Side-chain swaps in a minibinder against a Rhodobacterales Omp19 domain protein

The target was an alkaline proteinase inhibitor/outer membrane lipoprotein Omp19 domain-containing protein from Rhodobacterales.

Target sequence: MTKSLRALAFLCAGIAVSTPAFAQSESDFIEAFSGEWYVFDAAMRDGSQTCKLNLNADATDSAPTASTAGCAMPLDTVSTWSIDEGRIILAAEGGEIAVLGGNQFRVTGDFSQSGDSLVVERAQGDGNSVKIAAALRKHRCFYLGFTQDCADQSDLGLPEIDADAGFAEVTTLATLNARAQPRRDAPILGSIAAGTNVRVNQCLSTSDGPWCRARFGDGTVWLAMTALRQEEWPIVTYTPADAAD

Starting binder: KSISLSEILYILYVIYKAENSGIPEKKTYFGLEKFLDDKGFTSDEADEIVKILVKNKEKFFPIFEQ

Folding the sequences together gives this model.
Amino acid sequence: MTKSLRALAFLCAGIAVSTPAFAQSESDFIEAFSGEWYVFDAAMRDGSQTCKLNLNADATDSAPTASTAGCAMPLDTVSTWSIDEGRIILAAEGGEIAVLGGNQFRVTGDFSQSGDSLVVERAQGDGNSVKIAAALRKHRCFYLGFTQDCADQSDLGLPEIDADAGFAEVTTLATLNARAQPRRDAPILGSIAAGTNVRVNQCLSTSDGPWCRARFGDGTVWLAMTALRQEEWPIVTYTPADAAD
Amino acid sequence: KSISLSEILYILYVIYKAENSGIPEKKTYFGLEKFLDDKGFTSDEADEIVKILVKNKEKFFPIFEQ
């Protein structure tokens, strides 16, 4: 399917090519995505404070400015941002740092040089962290899948990626959505059955808990380590495959 | 994936018995989620099936009353 309906209308009608929506979409995007953002993943923290990213809505002849506080390399070098085809580009004087997309509360993407992923969020996240916190106040733990047993600290830790192998093994405790990005509203590309060993090659801490990336067919998927079932019951959905098997 | 009538009636019966026996909601819903998980439903499918059946449960409870 081409853009032929729009192109045909434009060619045939002698067209008012600039609609108000087209003329204002970049300005609306900048307004919606400017302001304060955070990277809650401890790997991106430099010092004691959470990594903070400010995306400024400057009216300049060049790309809008950005700044960071408490962020590890390469985020600490970000000085500008821009919008390209609906994506946020974070850049430094040396070039592109990361390409991000998502919603107004969480954007996700990859560092351009390493290919490692990152999650950038508003201070309050996208609402999932609030719901999970309320559930934890009520139930006092995450349950291990659909058991009556509470997860402990080792069950909730980020899987440690083996530097030599390039992955960690995890075991699913419930059937998981395999998502395109580490957001709970991201497209579902498939599912992974309970009791499956999965190799993950990156794990991130976010406001709504850990997410790990895995290969899935020809591409990659993201698996949320926590879930809130029936909007009520907090569970752990996979754990590291340790010596207990 | 589609759910069978027998699976629907089983879920509704489990809910009915749990409510009339005072079984805690967590045990009931985890049992239902596990049942659907074992049948190969995705987590979204299982949540939606349980939500719909719980919303409509009182229409079906008379079937189980003796």

All structures and outcomes here were predicted by a model, and though plausible, none was checked by experiment.

1. The first trial swapped Lys26→Val and Phe30→Thr in the binder's second helix and Ser43→Tyr in its third. The starting binder had no dependable docking position, so the old residues had no known partners. Predicted affinity fell. The variant did not dock convincingly either, and the start remained the working design.

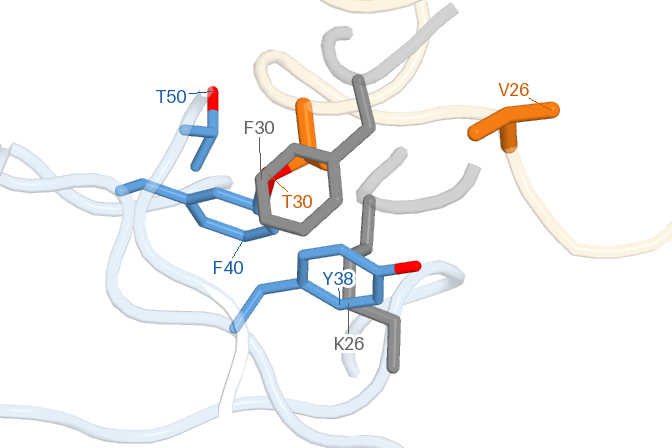
Phe30→Thr and Lys26→Val overlaid near target Tyr38, Phe40 and Thr50, with old side chains gray, new ones orange and target residues blue. Throughout, dashed lines are the polar contacts of just the one model drawn; the text follows the consensus of the predictions, so the two can differ.

2. Glu25→Trp, Phe30→Ile and Asp47→Ser removed two acids and made the second helix more hydrophobic. This variant came out behind in the prediction. Its placement stayed uncertain, leaving no contacts to explain why.

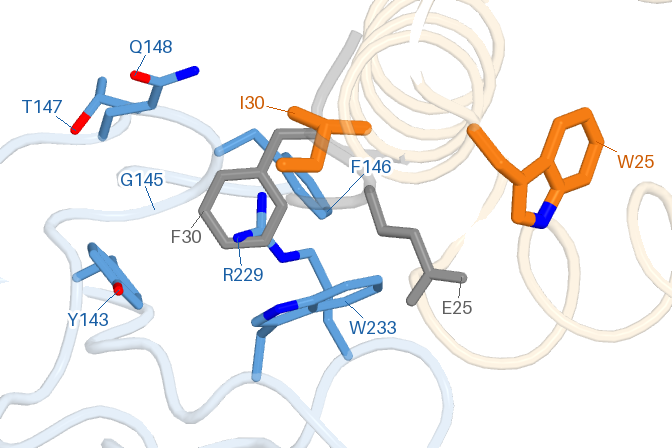
Phe30→Ile and Glu25→Trp with target Tyr143, Phe146 and Trp233.

3. Glu33→Trp, Asp44→Val and Asp47→Thr took three negative charges off the second and third helices. The result was inferior by the score, again without a trustworthy interface to interpret.

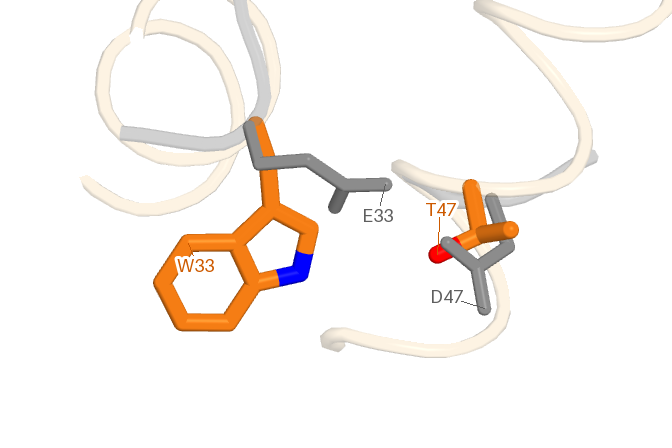
Glu33→Trp and Asp47→Thr overlaid, with no target residue near enough to draw.

4. Phe30→Leu, Glu33→Asp and Asp47→Glu altered side-chain size while preserving charge. Predicted affinity fell, and the docking remained unresolved.

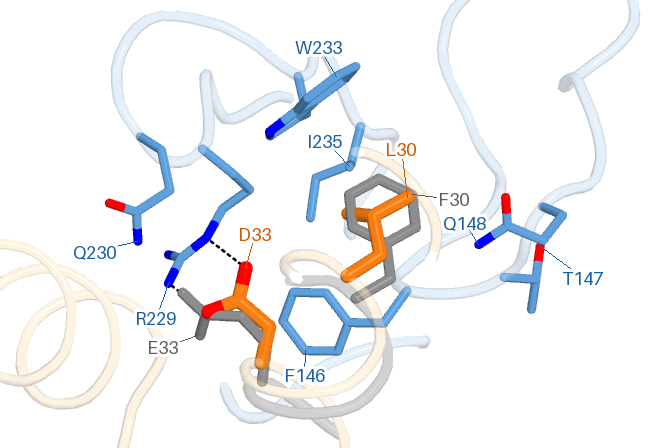
Phe30→Leu and Glu33→Asp beside target Phe146, Arg229 and Trp233.

5. Glu25→Lys, Lys27→Leu and Ser43→Tyr were also made on the undocked starting binder. Predicted affinity rose sharply, and this became the working design. The binder now had a defined site, with Lys25 against target Trp233 and Leu27 against target Gln148. Tyr43 nestled among target Ala174, Leu176, Asn177, Ala227, Arg229 and Thr237, while its backbone hydrogen-bonded to Arg229 and the Thr175 backbone. The ring probably filled a partly hydrophobic patch that serine could not, and lysine generally suits an aromatic neighbor better than glutamate does. No swap was isolated, however, and Tyr43 had not sufficed alongside the other swaps of trial 1.

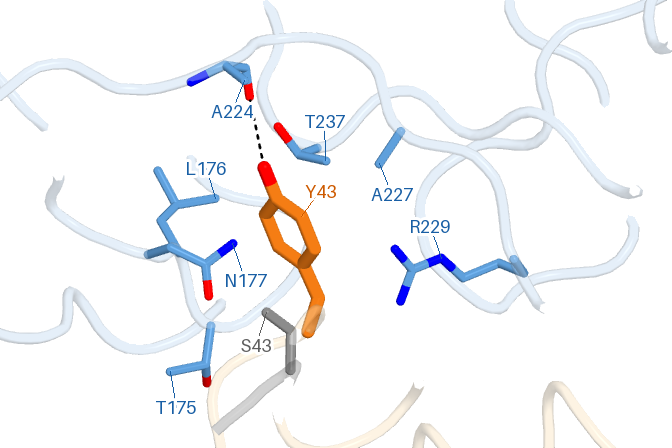
Ser43→Tyr among target Leu176, Ala227, Arg229 and Thr237.

6. Next came Phe30→Leu, Glu33→Asp and, in the loop before the third helix, Phe41→Met. Phe30 had rested against target Tyr143, Phe146, Arg229, Trp233 and Ile235. Glu33 had touched target Phe146 and formed a salt bridge with Arg229, while Phe41 only grazed target Thr175. The variant came out far behind in the prediction and lost its defined placement. The shorter aspartate may have reached the arginine poorly, though the swaps could not be separated.

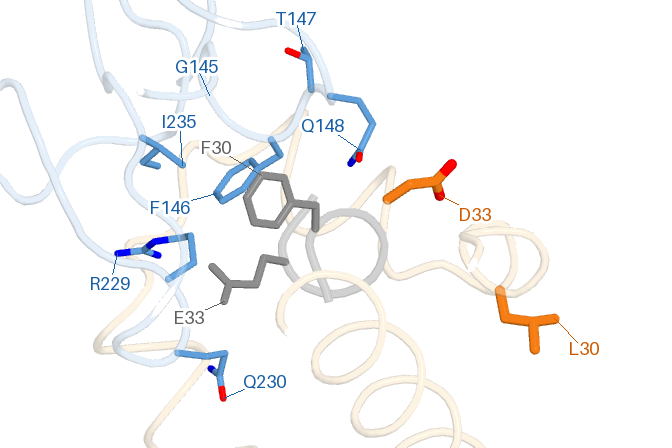
Phe30→Leu and Glu33→Asp overlaid near target Phe146, Arg229 and Ile235.

7. Lys25→Gln, Glu33→Gln and Tyr43→Asn put neutral amides where the binder had met target Trp233, Arg229 and the Leu176 patch, respectively. Predicted affinity fell steeply, and docking became unreliable. Losing a salt bridge together with a large ring was a plausible cause.

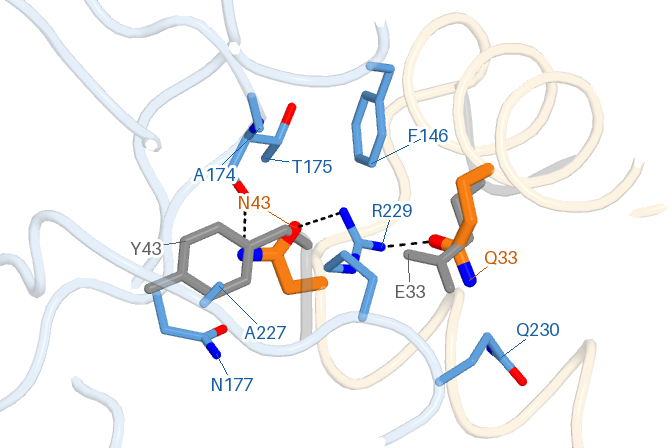
Tyr43→Asn and Glu33→Gln with target Phe146, Ala227 and Arg229.

8. This trial combined Phe30→Trp, Asp44→Asn and Glu45→Ile. Phe30 had faced the target's aromatic cluster. Asp44 had paired with target Arg179 and Arg229 and hydrogen-bonded to Asn177, whereas Glu45 had no consistent partner. The combination was far inferior by the score, with no settled binding mode. Asparagine could not supply the charge for those arginines, and tryptophan may have crowded the cluster.

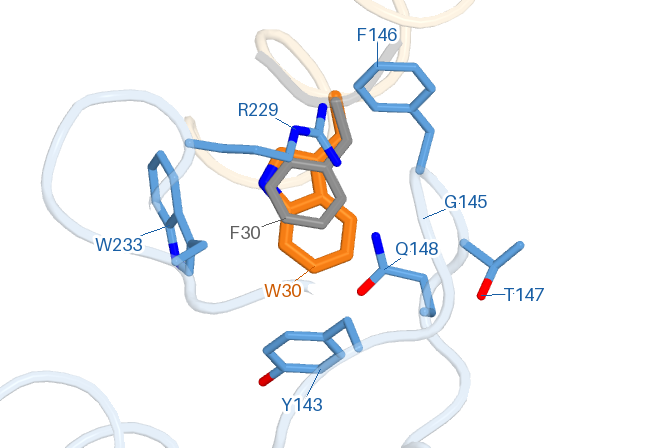
Phe30→Trp near target Tyr143, Phe146 and Trp233.

9. The swaps were Leu27→Lys, Phe30→Leu and Ile63→Leu. Leu27 had leaned on target Gln148 and Phe30 on the aromatic cluster, while Ile63, in the third helix, made no lasting target contact. The variant came out ahead in the prediction and became the working design. Leu30 retained only target Phe146 and Arg229, Lys27 merely brushed Gln148, and Leu63 stayed off the interface. Binder Glu33 gained packing against target Arg229, but Lys26 lost its hydrogen bond to target Gln148 and Thr42 its packing against target Asn177. These mostly reduced contacts did not readily explain the gain, although leucine may have given Glu33 room to settle. Phe30→Leu alone now seemed an unlikely cause of the loss in trial 6.

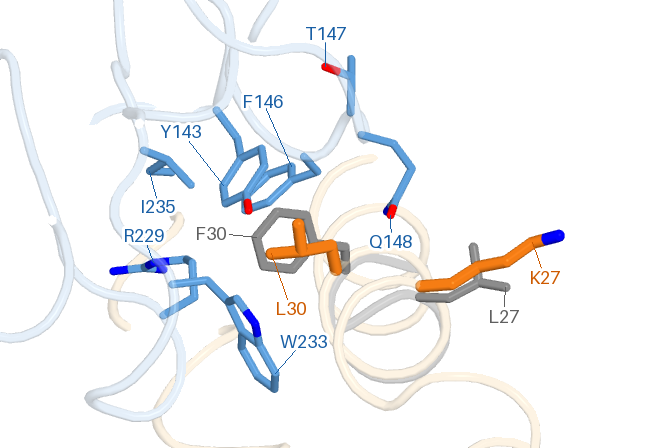
Phe30→Leu and Leu27→Lys with target Phe146, Gln148 and Arg229.

10. Tyr29→His, Asp37→Ser and Val50→Ile followed. Tyr29 had lain against target Trp233 and Val50 against target Gln230. Asp37 had touched target Phe146 and Ala174 and hydrogen-bonded to both the backbone and side chain of Thr175. Predicted affinity fell a long way, and the model could no longer place the binder reliably. Serine was perhaps too short to maintain those hydrogen bonds.

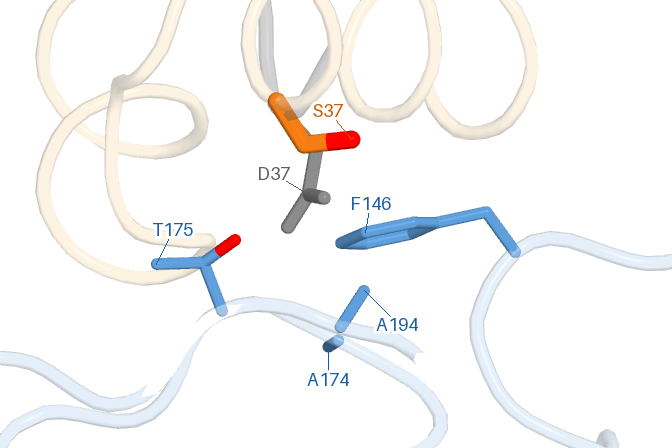
Asp37→Ser overlaid near target Phe146, Ala174 and Thr175.

11. Lys26→Met, Leu30→Glu and Phe41→Arg were tried together. Lys26 had hydrogen-bonded to target Tyr143 and lain along Gln148 and Trp233. Leu30 had touched target Phe146 and Arg229, and Phe41 had skimmed target Thr175. The variant came out far behind in the prediction, though it stayed docked. Met26 kept the packing without the hydrogen bond, Glu30 touched target Phe146 and Thr147 but not Arg229, and Arg41 remained marginal. Binder Tyr29, Thr42 and Tyr43 gained packing, while Asp37 and Asp44 lost some. The missing hydrogen bond and a charge against a hydrophobic ring were both likely costs.

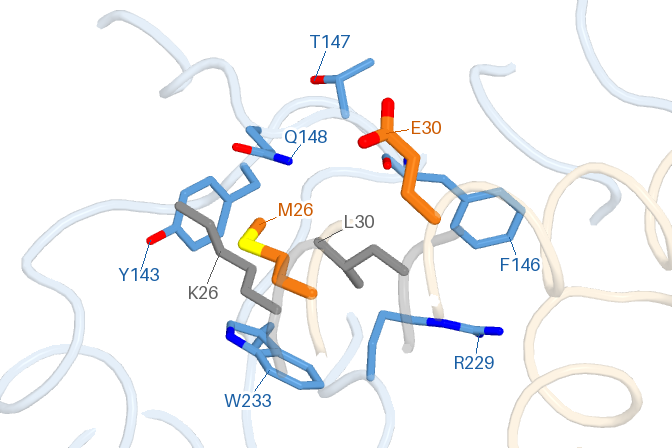
Lys26→Met and Leu30→Glu with target Tyr143, Phe146 and Thr147.

12. Lys25→Val and Tyr29→Val changed two neighbors of target Trp233, and Glu33→Trp replaced an acid paired with target Arg229. By the score this was greatly inferior, and no clear interface remained. The short valines probably covered the target's tryptophan poorly and suited the helix less, while Trp33 could form no salt bridge.

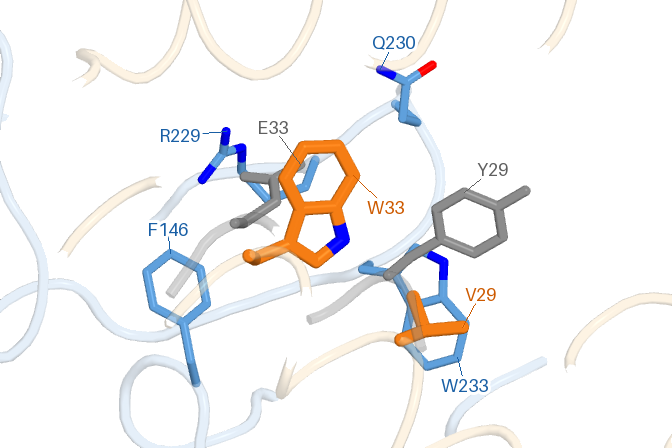
Glu33→Trp and Tyr29→Val beside target Phe146, Arg229 and Trp233.

13. Leu30→Ala, Tyr43→Asn and Lys51→Ile altered, in turn, contacts with target Phe146 and Arg229, the ring in the target's Leu176 patch, and a glancing contact with target Gln230 and Glu231. Predicted affinity fell heavily, leaving the placement uncertain. Lost hydrophobic packing was a likely reason, consistent with trial 7, which also contained Asn43.

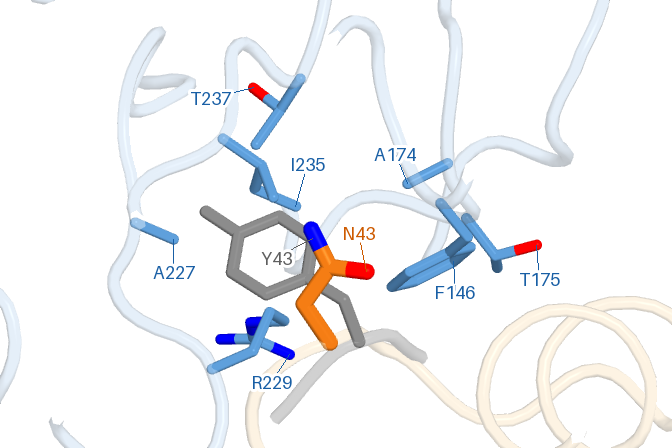
Tyr43→Asn overlaid near target Ala174, Ala227, Arg229 and Thr237.

14. Tyr29→Ala came with the loop swaps Phe41→Trp and Thr42→Ile. Tyr29 had touched target Trp233, and Phe41 had scarcely reached the target. Thr42 had sat against target Thr175 and Leu176 and hydrogen-bonded to Asn177. The prediction put this variant far behind, without a convincing docking position. Losing the Tyr29 ring or the Thr42 hydroxyl could have been responsible, as could extra bulk in the loop.

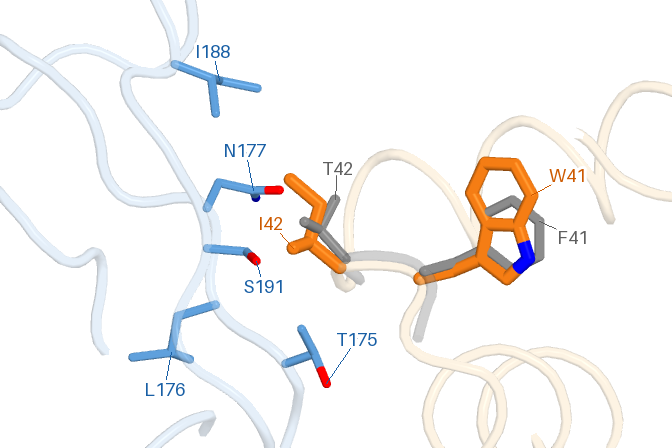
Thr42→Ile and Phe41→Trp overlaid near target Thr175, Leu176 and Asn177.

15. Leu30→Glu, Glu33→Asp and Asp44→Asn each replaced a partner of target Arg229. There was a large fall in predicted affinity, and the binding mode became unclear. Each swap had appeared in an earlier losing variant, and together they probably disrupted both packing and charge pairing around that arginine.

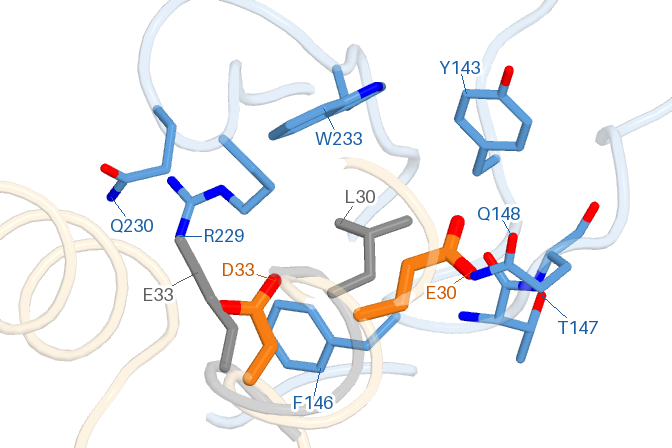
Leu30→Glu and Glu33→Asp overlaid near target Phe146 and Arg229.

16. Glu33→Ala, Gly40→Pro and Phe41→Glu changed a salt-bridge partner of target Arg229 and two loop residues that lightly touched target Thr175. The variant was far inferior by the score and had no secure placement. Beyond the missing salt bridge, proline may have prevented a turn that glycine allowed.

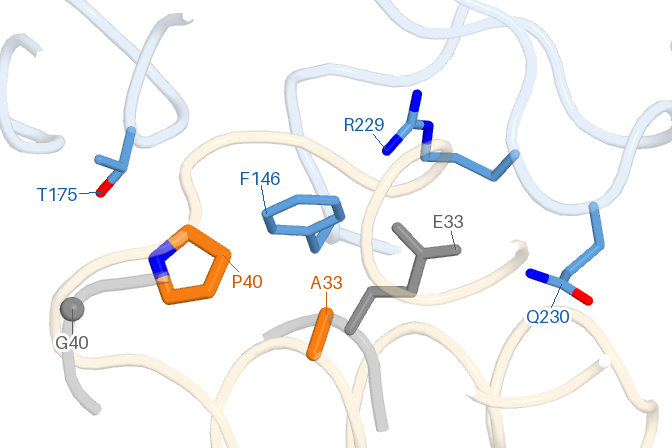
Glu33→Ala and Gly40→Pro overlaid near target Phe146, Thr175 and Arg229.

17. Lys26→Tyr, Asp47→Gly and Lys51→Arg were combined. Lys26 had hydrogen-bonded to target Tyr143, and Lys51 had been peripheral. Asp47 had touched target Arg229 and hydrogen-bonded to Gln230 through both side chain and backbone. Predicted affinity fell sharply, with no dependable docking. Glycine probably sacrificed the side-chain bonds and loosened the third helix, and tyrosine may have fitted poorly at position 26.

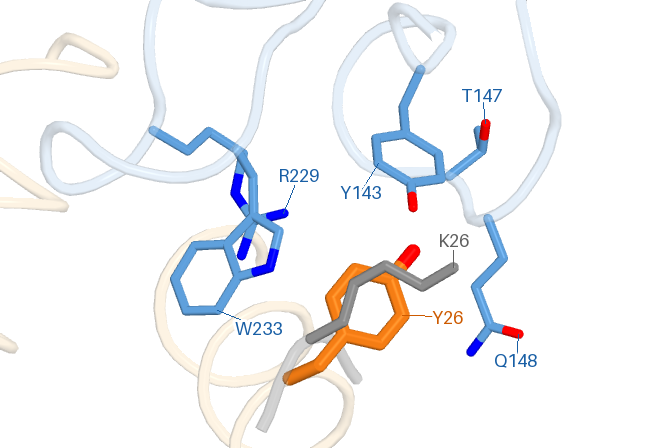
Lys26→Tyr with target Tyr143, Gln148 and Trp233.

The best design was that of trial 9, far ahead of the start in the prediction. It carried Glu25→Lys, Phe30→Leu, Ser43→Tyr and Ile63→Leu, with position 27 back at its original lysine.

Final binder: KSISLSEILYILYVIYKAENSGIPKKKTYLGLEKFLDDKGFTYDEADEIVKILVKNKEKFFPLFEQ

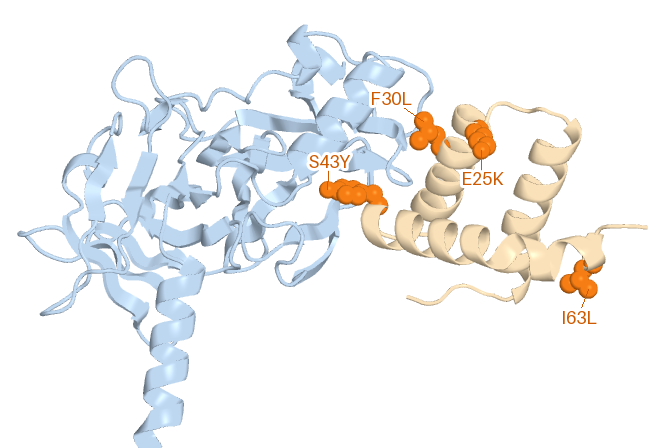
The final complex, with the target pale blue, the binder pale orange and side chains that differ from the start as orange spheres.

The predictions favored a binder that surrounded target Arg229 with acids and hydrophobic packing, although swaps always came in threes and each position's preference was therefore inferred. At the center were a tyrosine at binder position 43 for the target's Leu176 and Ala227 patch, a full-length glutamate at 33 for Arg229, an aspartate at 44 for Arg179 and Arg229, and a leucine or phenylalanine at 30 against Phe146.

Around that center, they favored long or aromatic side chains (Lys25, Lys26, Tyr29) over target Trp233, and hydrogen bonds from binder Lys26, Asp37, Thr42 and Asp47 to target Tyr143, Thr175, Asn177 and Gln230, respectively. They disfavored combinations that shortened or neutralized the interface acids, shrank either of these tyrosines, put alanine, glutamate or tryptophan at 30, or remodelled the loop at 40 to 42.